The target is an N-acetyltransferase domain-containing protein.

Target sequence: MSVLVDDRRTGLEIGYAATDWTNPITFDDYEQAMRDWSVQTIVKNSQPIGAVYRKGDELHVSILPAWRCQWVTKGILRQLFNRKKIATQVSAGHDYMYGILERLGFKQTTGNWMVKEQNHGH

Starting nanobody, numbered sequentially along the chain: QVQLQESGGGLVQAGGSLRLSCAASERISNFRAAGWFRQAPGREREFLAQIYLRYDITYYAESVKDRTTISRDNAKNTVYLEMNNLNADDTGIYFCAASPRLTPPSPEGYDYWGQGTQVTVSS

This is the structural model for those sequences.
């Protein structure tokens, strides 16, 4: 069972470690760049396996390579995507997420972006 | 004071393999990153391999990724480099490095360095 925990430091480390940097930056610069983002850690079997970043309507998930395709549960999807507006990107190595997000009401827009919007009073 | 000591260098035949060890004076679990670099005469220090020790995520330089493995043994406080199918371009001084922080695969991010071990590949 995958759960979200409020462990910002571990989440930042996992996100940094899981990113394939074209132009690597220092961890300190990365941490500063993420200062306005909410960061949580995904934990499975008492192991930290991923990170979740939120800012406004944007949500992004980083998963350690060994856990990709294995982290998704109904519980974690409910915790991540139970909002009326969400925008997220499906990164390389996560193509399995397109079908899952479509079943949750997301539509692909430009490139690898997936967007969910509810038709409530707009 | 953290000390790193490389061993396993020496003369190697072309087509052969090397296995280098980097012994740390304290537990390697105290570090977040370890890496291997090399320097050939007249060239700049070149990144070879890096491991993020808490997460077991490895990075390899593109030029060597198909024949190189970085690994570690926490019980022996040792980080390893294995490289196969050596050629003359692999000749140089090999350095182990460690950092208490996650860092890019570049020398500037590493705080602790070994003295280096010479590897010479004969043709």
């Amino acid at each position: 069972m995958s759960v979200l925990v409020d462990d910002r430091r571990t989440g930042l480390e996992i996100g940094y470690a899981a990113t394939d940097w074209t132009n690597p930056i220092t961890f300190d610069d990365y941490e500063q760049a993420m200062r306005d983002w909410s960061v949580q850690t995904i934990v499975k079997n008492s192991q930290p396996i991923g990170a979740v970043y939120r800012k406004g309507d944007e949500l992004h998930v980083s998963i350690l390579p060994a856990w990709r395709c294995q982290w998704v549960t109904k519980g974690i999807l409910r915790q991540l995507f139970n909002r009326k507006k969400i925008a997220t990107q499906v990164s390389a190595g996560h193509d399995y997420m397109y079908g899952i997000l479509e079943r949750l009401g997301f539509k692909q827009t430009t490139g690898n972006w997936m967007v969910k919007e509810q038709n409530h009073g707009h | 004071q953290v000390q790193l000591q490389e061993s396993g260098g020496g003369l190697v035949q072309a087509g052969g393999s090397l296995r280098l060890s980097c012994a740390a004076s304290e537990r390697i679990s105290n570090f977040r990153a370890a890496g291997w670099f090399r320097q050939a005469p007249g060239r700049e220090r070149e990144f070879l391999a890096q491991i993020y020790l808490r997460y077991d995520i490895t990075y390899y330089a593109e030029s060597v990724k198909d024949r190189t493995t970085i690994s570690r043994d926490n019980a022996k406080n040792t980080v390893y480099l294995e490289m196969n199918n050596l050629n003359a371009d692999d000749t140089g001084i090999y350095f182990c490095a460690a950092s208490p922080r996650l860092t890019p695969p570049s020398p500037e991010g590493y705080d602790y360095w070994g003295q280096g071990t010479q590897v010479t590949v004969s043709s």

Every structure and outcome described here was predicted by computation, not measured.

The first step applied Y59I/P104D to the nanobody. Y59, in CDR2, had hydrogen-bonded to the backbone of target A17 and T19, while P104, in CDR3, lay against target P24, I25 and T26. Predicted affinity was much lower, and no reliable pose emerged. Isoleucine cannot supply tyrosine's hydrogen bond, and aspartate brought charge to a largely nonpolar patch, so either may have contributed.

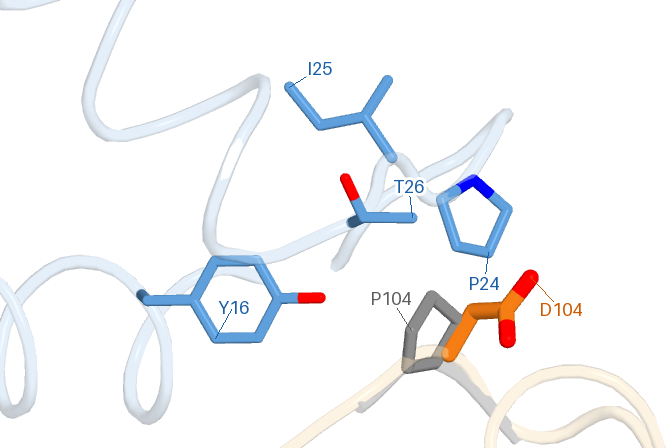
P104D laid onto the earlier pose near target P24, I25 and T26, with the old side chain gray, the new one orange and target residues blue. Throughout, dashed lines are the polar contacts of just the one model drawn; the text counts only contacts that most of the models share.

R32H/P104S changed the same proline along with CDR1's R32, which formed a salt bridge with target E13. The predicted affinity fell far below that of the start, and the placement was uncertain. Histidine is shorter than arginine and mostly neutral, making it an unlikely substitute in that bridge.

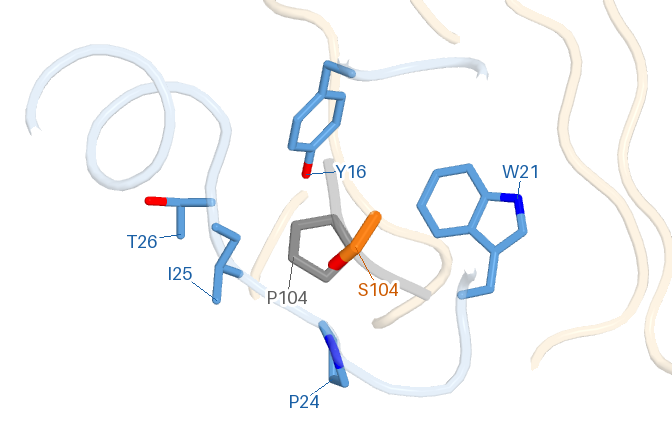
P104S beside target W21, P24, I25 and T26.

Y59N/P104N put asparagine in place of both the backbone-bonding tyrosine and the proline against target P24 to T26. Predicted affinity was lower, again without a dependable pose. Asparagine can hydrogen-bond, but it probably lacked the reach of tyrosine and the loop-stiffening ring of proline.

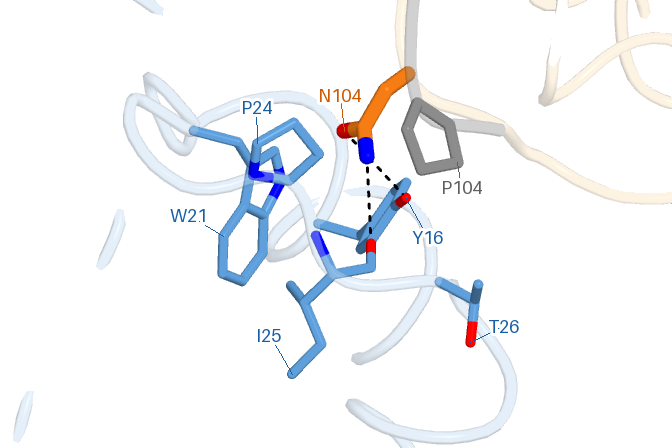
P104N with target W21, P24, I25 and T26.

Next came Y55R/I57N/L102I/T103S. In CDR2, Y55 hydrogen-bonded to target E13 and touched E13, I14 and L64, while I57 met target A17, L64 and P65. In CDR3, L102 rested on target E13, Y16 and F27, and T103 only grazed Y16. Predicted affinity dropped sharply, leaving no trustworthy complex. Arginine may have been ill suited to the target's nonpolar I14 and L64, though the mutations could not be separated.

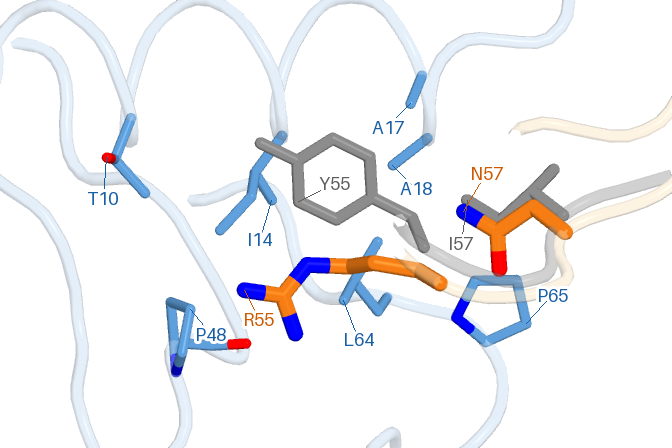
Y55R/I57N laid onto the earlier pose near target I14, A17, L64 and P65.

Y55V/I57N made both of those CDR2 residues smaller where they met the target around I14, A17 and L64. Predicted affinity was higher, and this design became the running best. V55 touched only target I14, and N57 kept A17 and L64. Elsewhere, the binder's R54 gained a hydrogen bond to target T10, and Y59 and P104 came against target W21. Y59 lost its backbone hydrogen bonds and P104 its contact with target T26. The gain may therefore have come from a slight reseating of the whole nanobody.

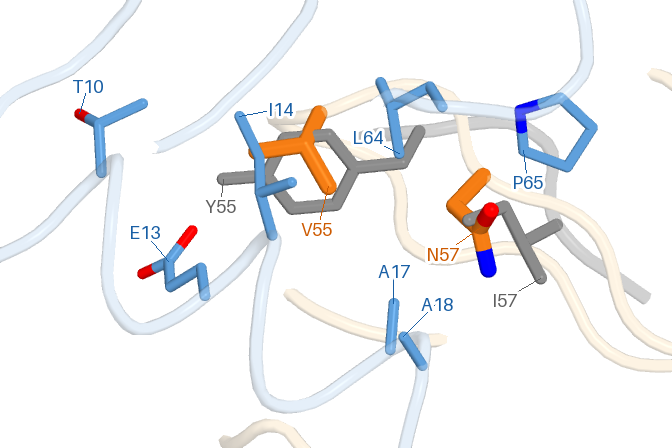
Y55V/I57N among target E13, I14, A17, L64 and P65.

R54I/V55P/L102I/P104N was built on that design. R54 joined target T10 by a hydrogen bond and E13 by a salt bridge, V55 touched I14, L102 lay on E13, Y16 and F27, and P104 met W21 and P24. The result was a much lower predicted affinity and an unresolved pose. Isoleucine could make neither of R54's polar bonds, and exchanging prolines in both loops may have altered their shapes.

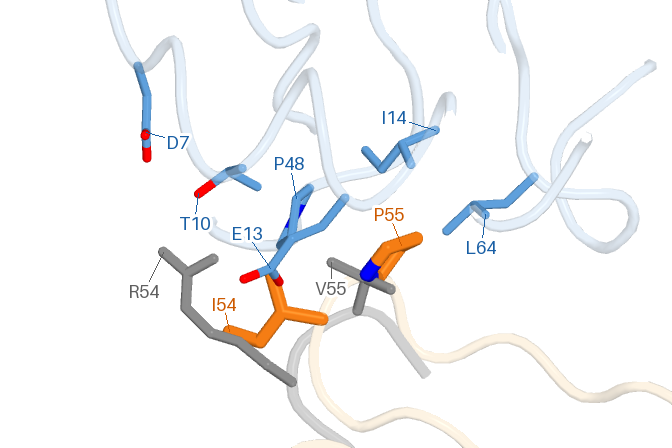
R54I/V55P laid onto the earlier pose near target T10, E13 and I14.

R54T/P105F replaced the same arginine and a CDR3 proline that rested on target W21. Predicted affinity was far lower, with no convincing arrangement of the chains. Threonine is short and uncharged, so it could not preserve the salt bridge to target E13, and phenylalanine may have crowded the tryptophan.

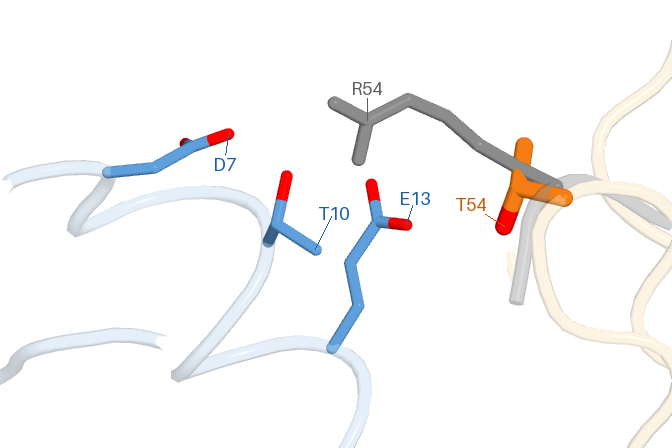
R54T laid onto the earlier pose near target D7, T10 and E13.

R32L/Y52R/L102P/P105G reached into all three loops. R32 paired with target E13, Y52 in CDR2 touched Y16 and A17, L102 met E13, Y16 and F27, and P105 met W21. Predicted affinity fell steeply, and no pose could be trusted. Leucine removed the charge at 32, for which a new arginine at 52 apparently did not compensate, and glycine may have loosened CDR3.

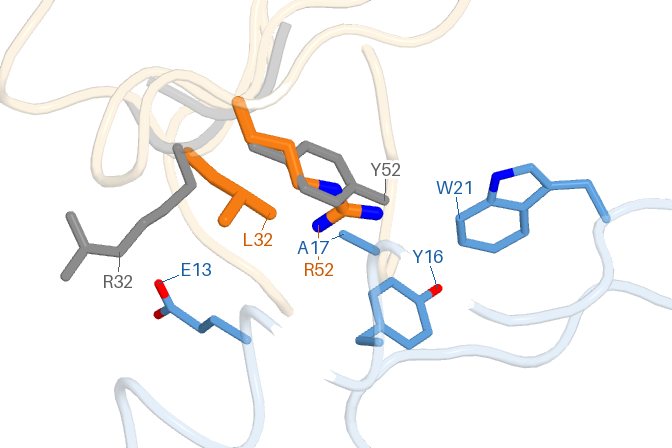
R32L/Y52R laid onto the earlier pose near target E13, Y16 and A17.

R32F/R54N/Y59K/L102W exchanged both arginines that bridged to target E13, the tyrosine on target W21 and the leucine beside target Y16 and F27. This variant had much lower predicted affinity and no settled placement. Leaving the glutamate without either positive partner was a plausible cause, as was the bulk of tryptophan at 102.

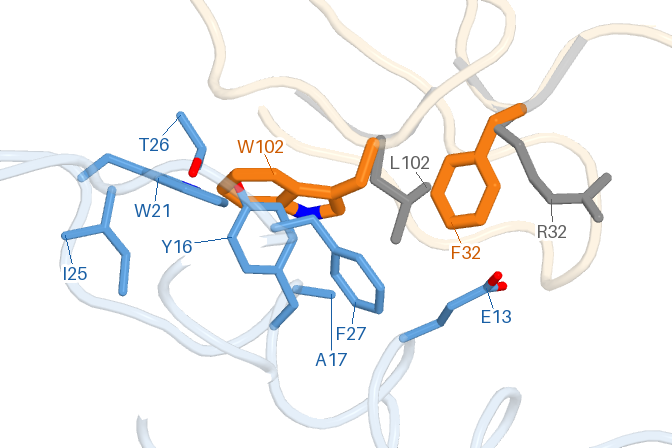
R32F/L102W laid onto the earlier pose near target E13, Y16 and F27.

V55I/L102E enlarged the valine on target I14 and replaced the leucine on target E13, Y16 and F27. Predicted affinity was far below the running best, and the pose was doubtful. The first mutation was conservative, so suspicion fell on the second, which would put a negative charge next to the target's own glutamate.

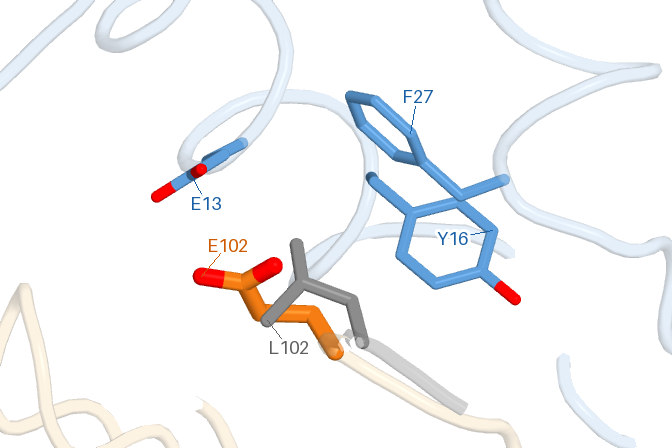
L102E laid onto the earlier pose near target E13, Y16 and F27.

R54Y/L102K removed the arginine bonded to target T10 and E13 and put a positive charge where leucine had met E13, Y16 and F27. Again predicted affinity was much lower, with no credible complex. Lysine might in principle pair with the glutamate, but it probably suited the aromatic rings poorly and could not stand in for R54.

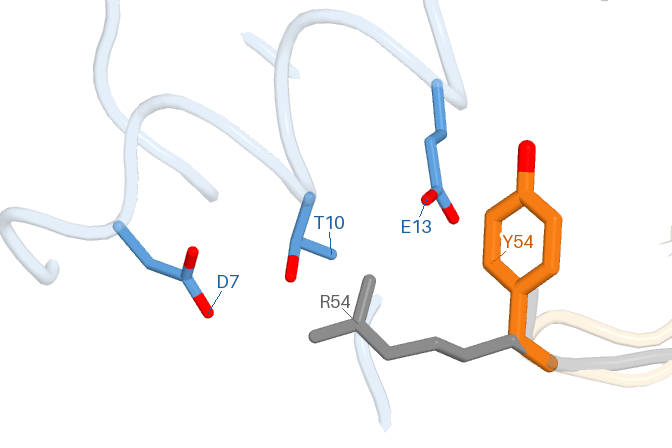
R54Y laid onto the earlier pose near target D7, T10 and E13.

The following step was V55F/N57V/L102P/P107E. V55 touched target I14, N57 touched A17 and L64, and L102 touched E13, Y16 and F27, while P107 in CDR3 had no consistent partner. Predicted affinity rose, making this the running best. F55 spread across target E13, I14, P48 and L64, V57 retained A17, and P102 kept the leucine's partners. E107 made no lasting contact. The binder's R32 and Y52 now pressed against target E13, with Y52 hydrogen-bonding to it and leaving Y16. Broader nonpolar coverage by F55 was a likely contributor, though it was not isolated. L102P, seen earlier in a design with much lower predicted affinity, was evidently acceptable in this company.

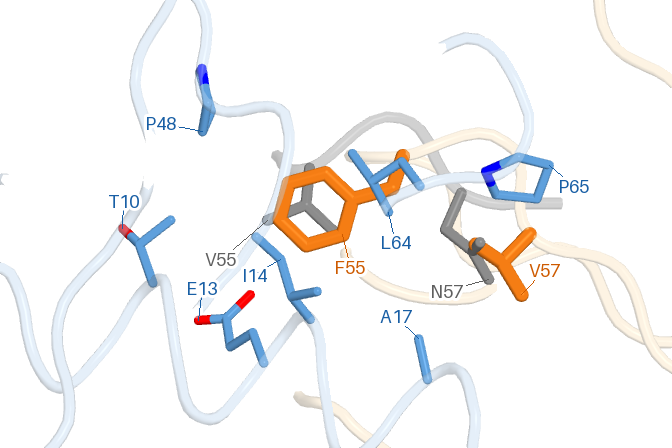
V55F/N57V among target E13, I14, A17, P48 and L64.

F55Y/Y59D/P104M/P105V added a hydroxyl to the ring lying on target E13, I14, P48 and L64, and replaced the tyrosine and prolines around target W21. A large fall in predicted affinity followed, and the pose became unreliable. Since tyrosine at 55 had been accommodated in the starting design, disruption around the tryptophan seemed the likelier explanation.

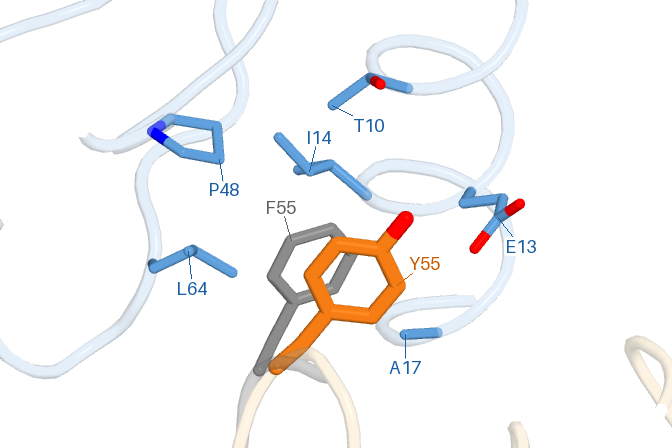
F55Y laid onto the earlier pose near target E13, I14, P48 and L64.

R54Y/F55Y combined that hydroxyl with replacement of the arginine on target T10 and E13. Predicted affinity was much lower, and the nanobody had no well-defined position. The loss of R54 probably mattered most, as every variant lacking it had fared similarly, although it was never changed alone.

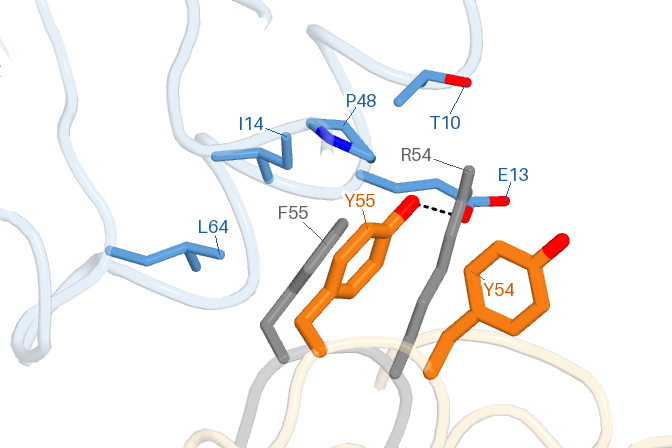
R54Y/F55Y beside target T10, E13, I14, P48 and L64.

Y52N/P100R changed the tyrosine that hydrogen-bonded to target E13 and touched E13 and A17, together with a CDR3 proline that had no stable target contact. Predicted affinity was higher, and both mutations were kept. N52 merely brushed target A17, and R100 found no steady partner. The contacts did not explain the improvement.

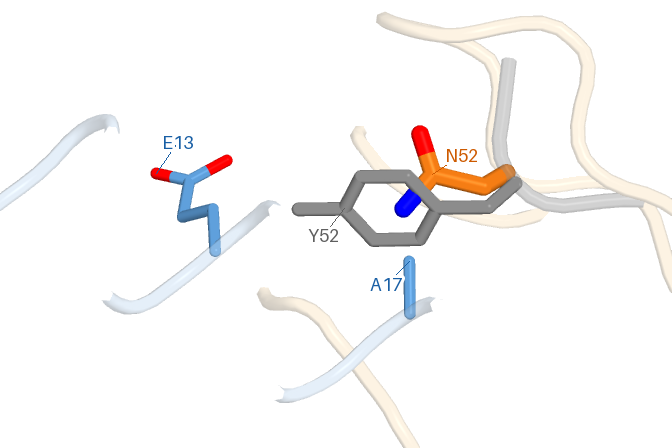
Y52N near target E13 and A17.

This design was the best overall. It differed from the start by Y52N/Y55F/I57V/P100R/L102P/P107E and had much higher predicted affinity, although its modelled interface was only moderately certain.

Final nanobody: QVQLQESGGGLVQAGGSLRLSCAASERISNFRAAGWFRQAPGREREFLAQINLRFDVTYYAESVKDRTTISRDNAKNTVYLEMNNLNADDTGIYFCAASRRPTPPSEEGYDYWGQGTQVTVSS

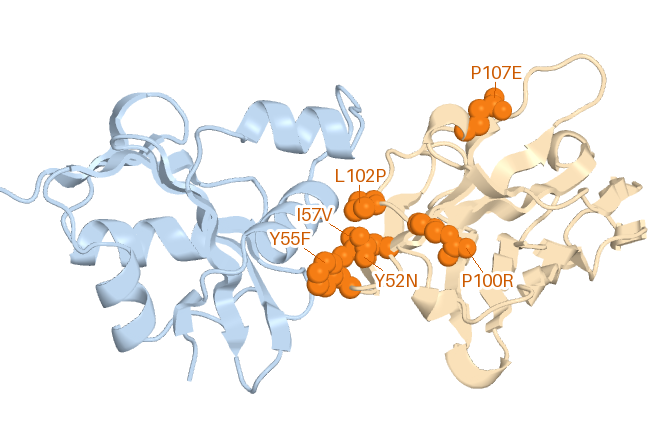
The final complex, with the target pale blue, the binder pale orange and side chains that differ from the start as orange spheres.

The predictions favored a binder that met target E13 with arginines at 32 and 54, the latter also hydrogen-bonding to target T10. Around this charged center they favored mostly nonpolar surfaces: phenylalanine at 55 over target I14, P48 and L64, a compact residue such as valine at 57 on A17, and proline or leucine at 102 against Y16 and F27. The binder's Y59, P104 and P105 covered target W21, with P104 also reaching I25 and T26. Position 52 did not need an aromatic ring.

The predictions argued against replacing either arginine, disturbing the residues around target W21, or placing charge at 55 or 102, though all of this evidence came from combined mutations. The binder's R101 also remained close to target R9, a pairing of like charges that no step tested.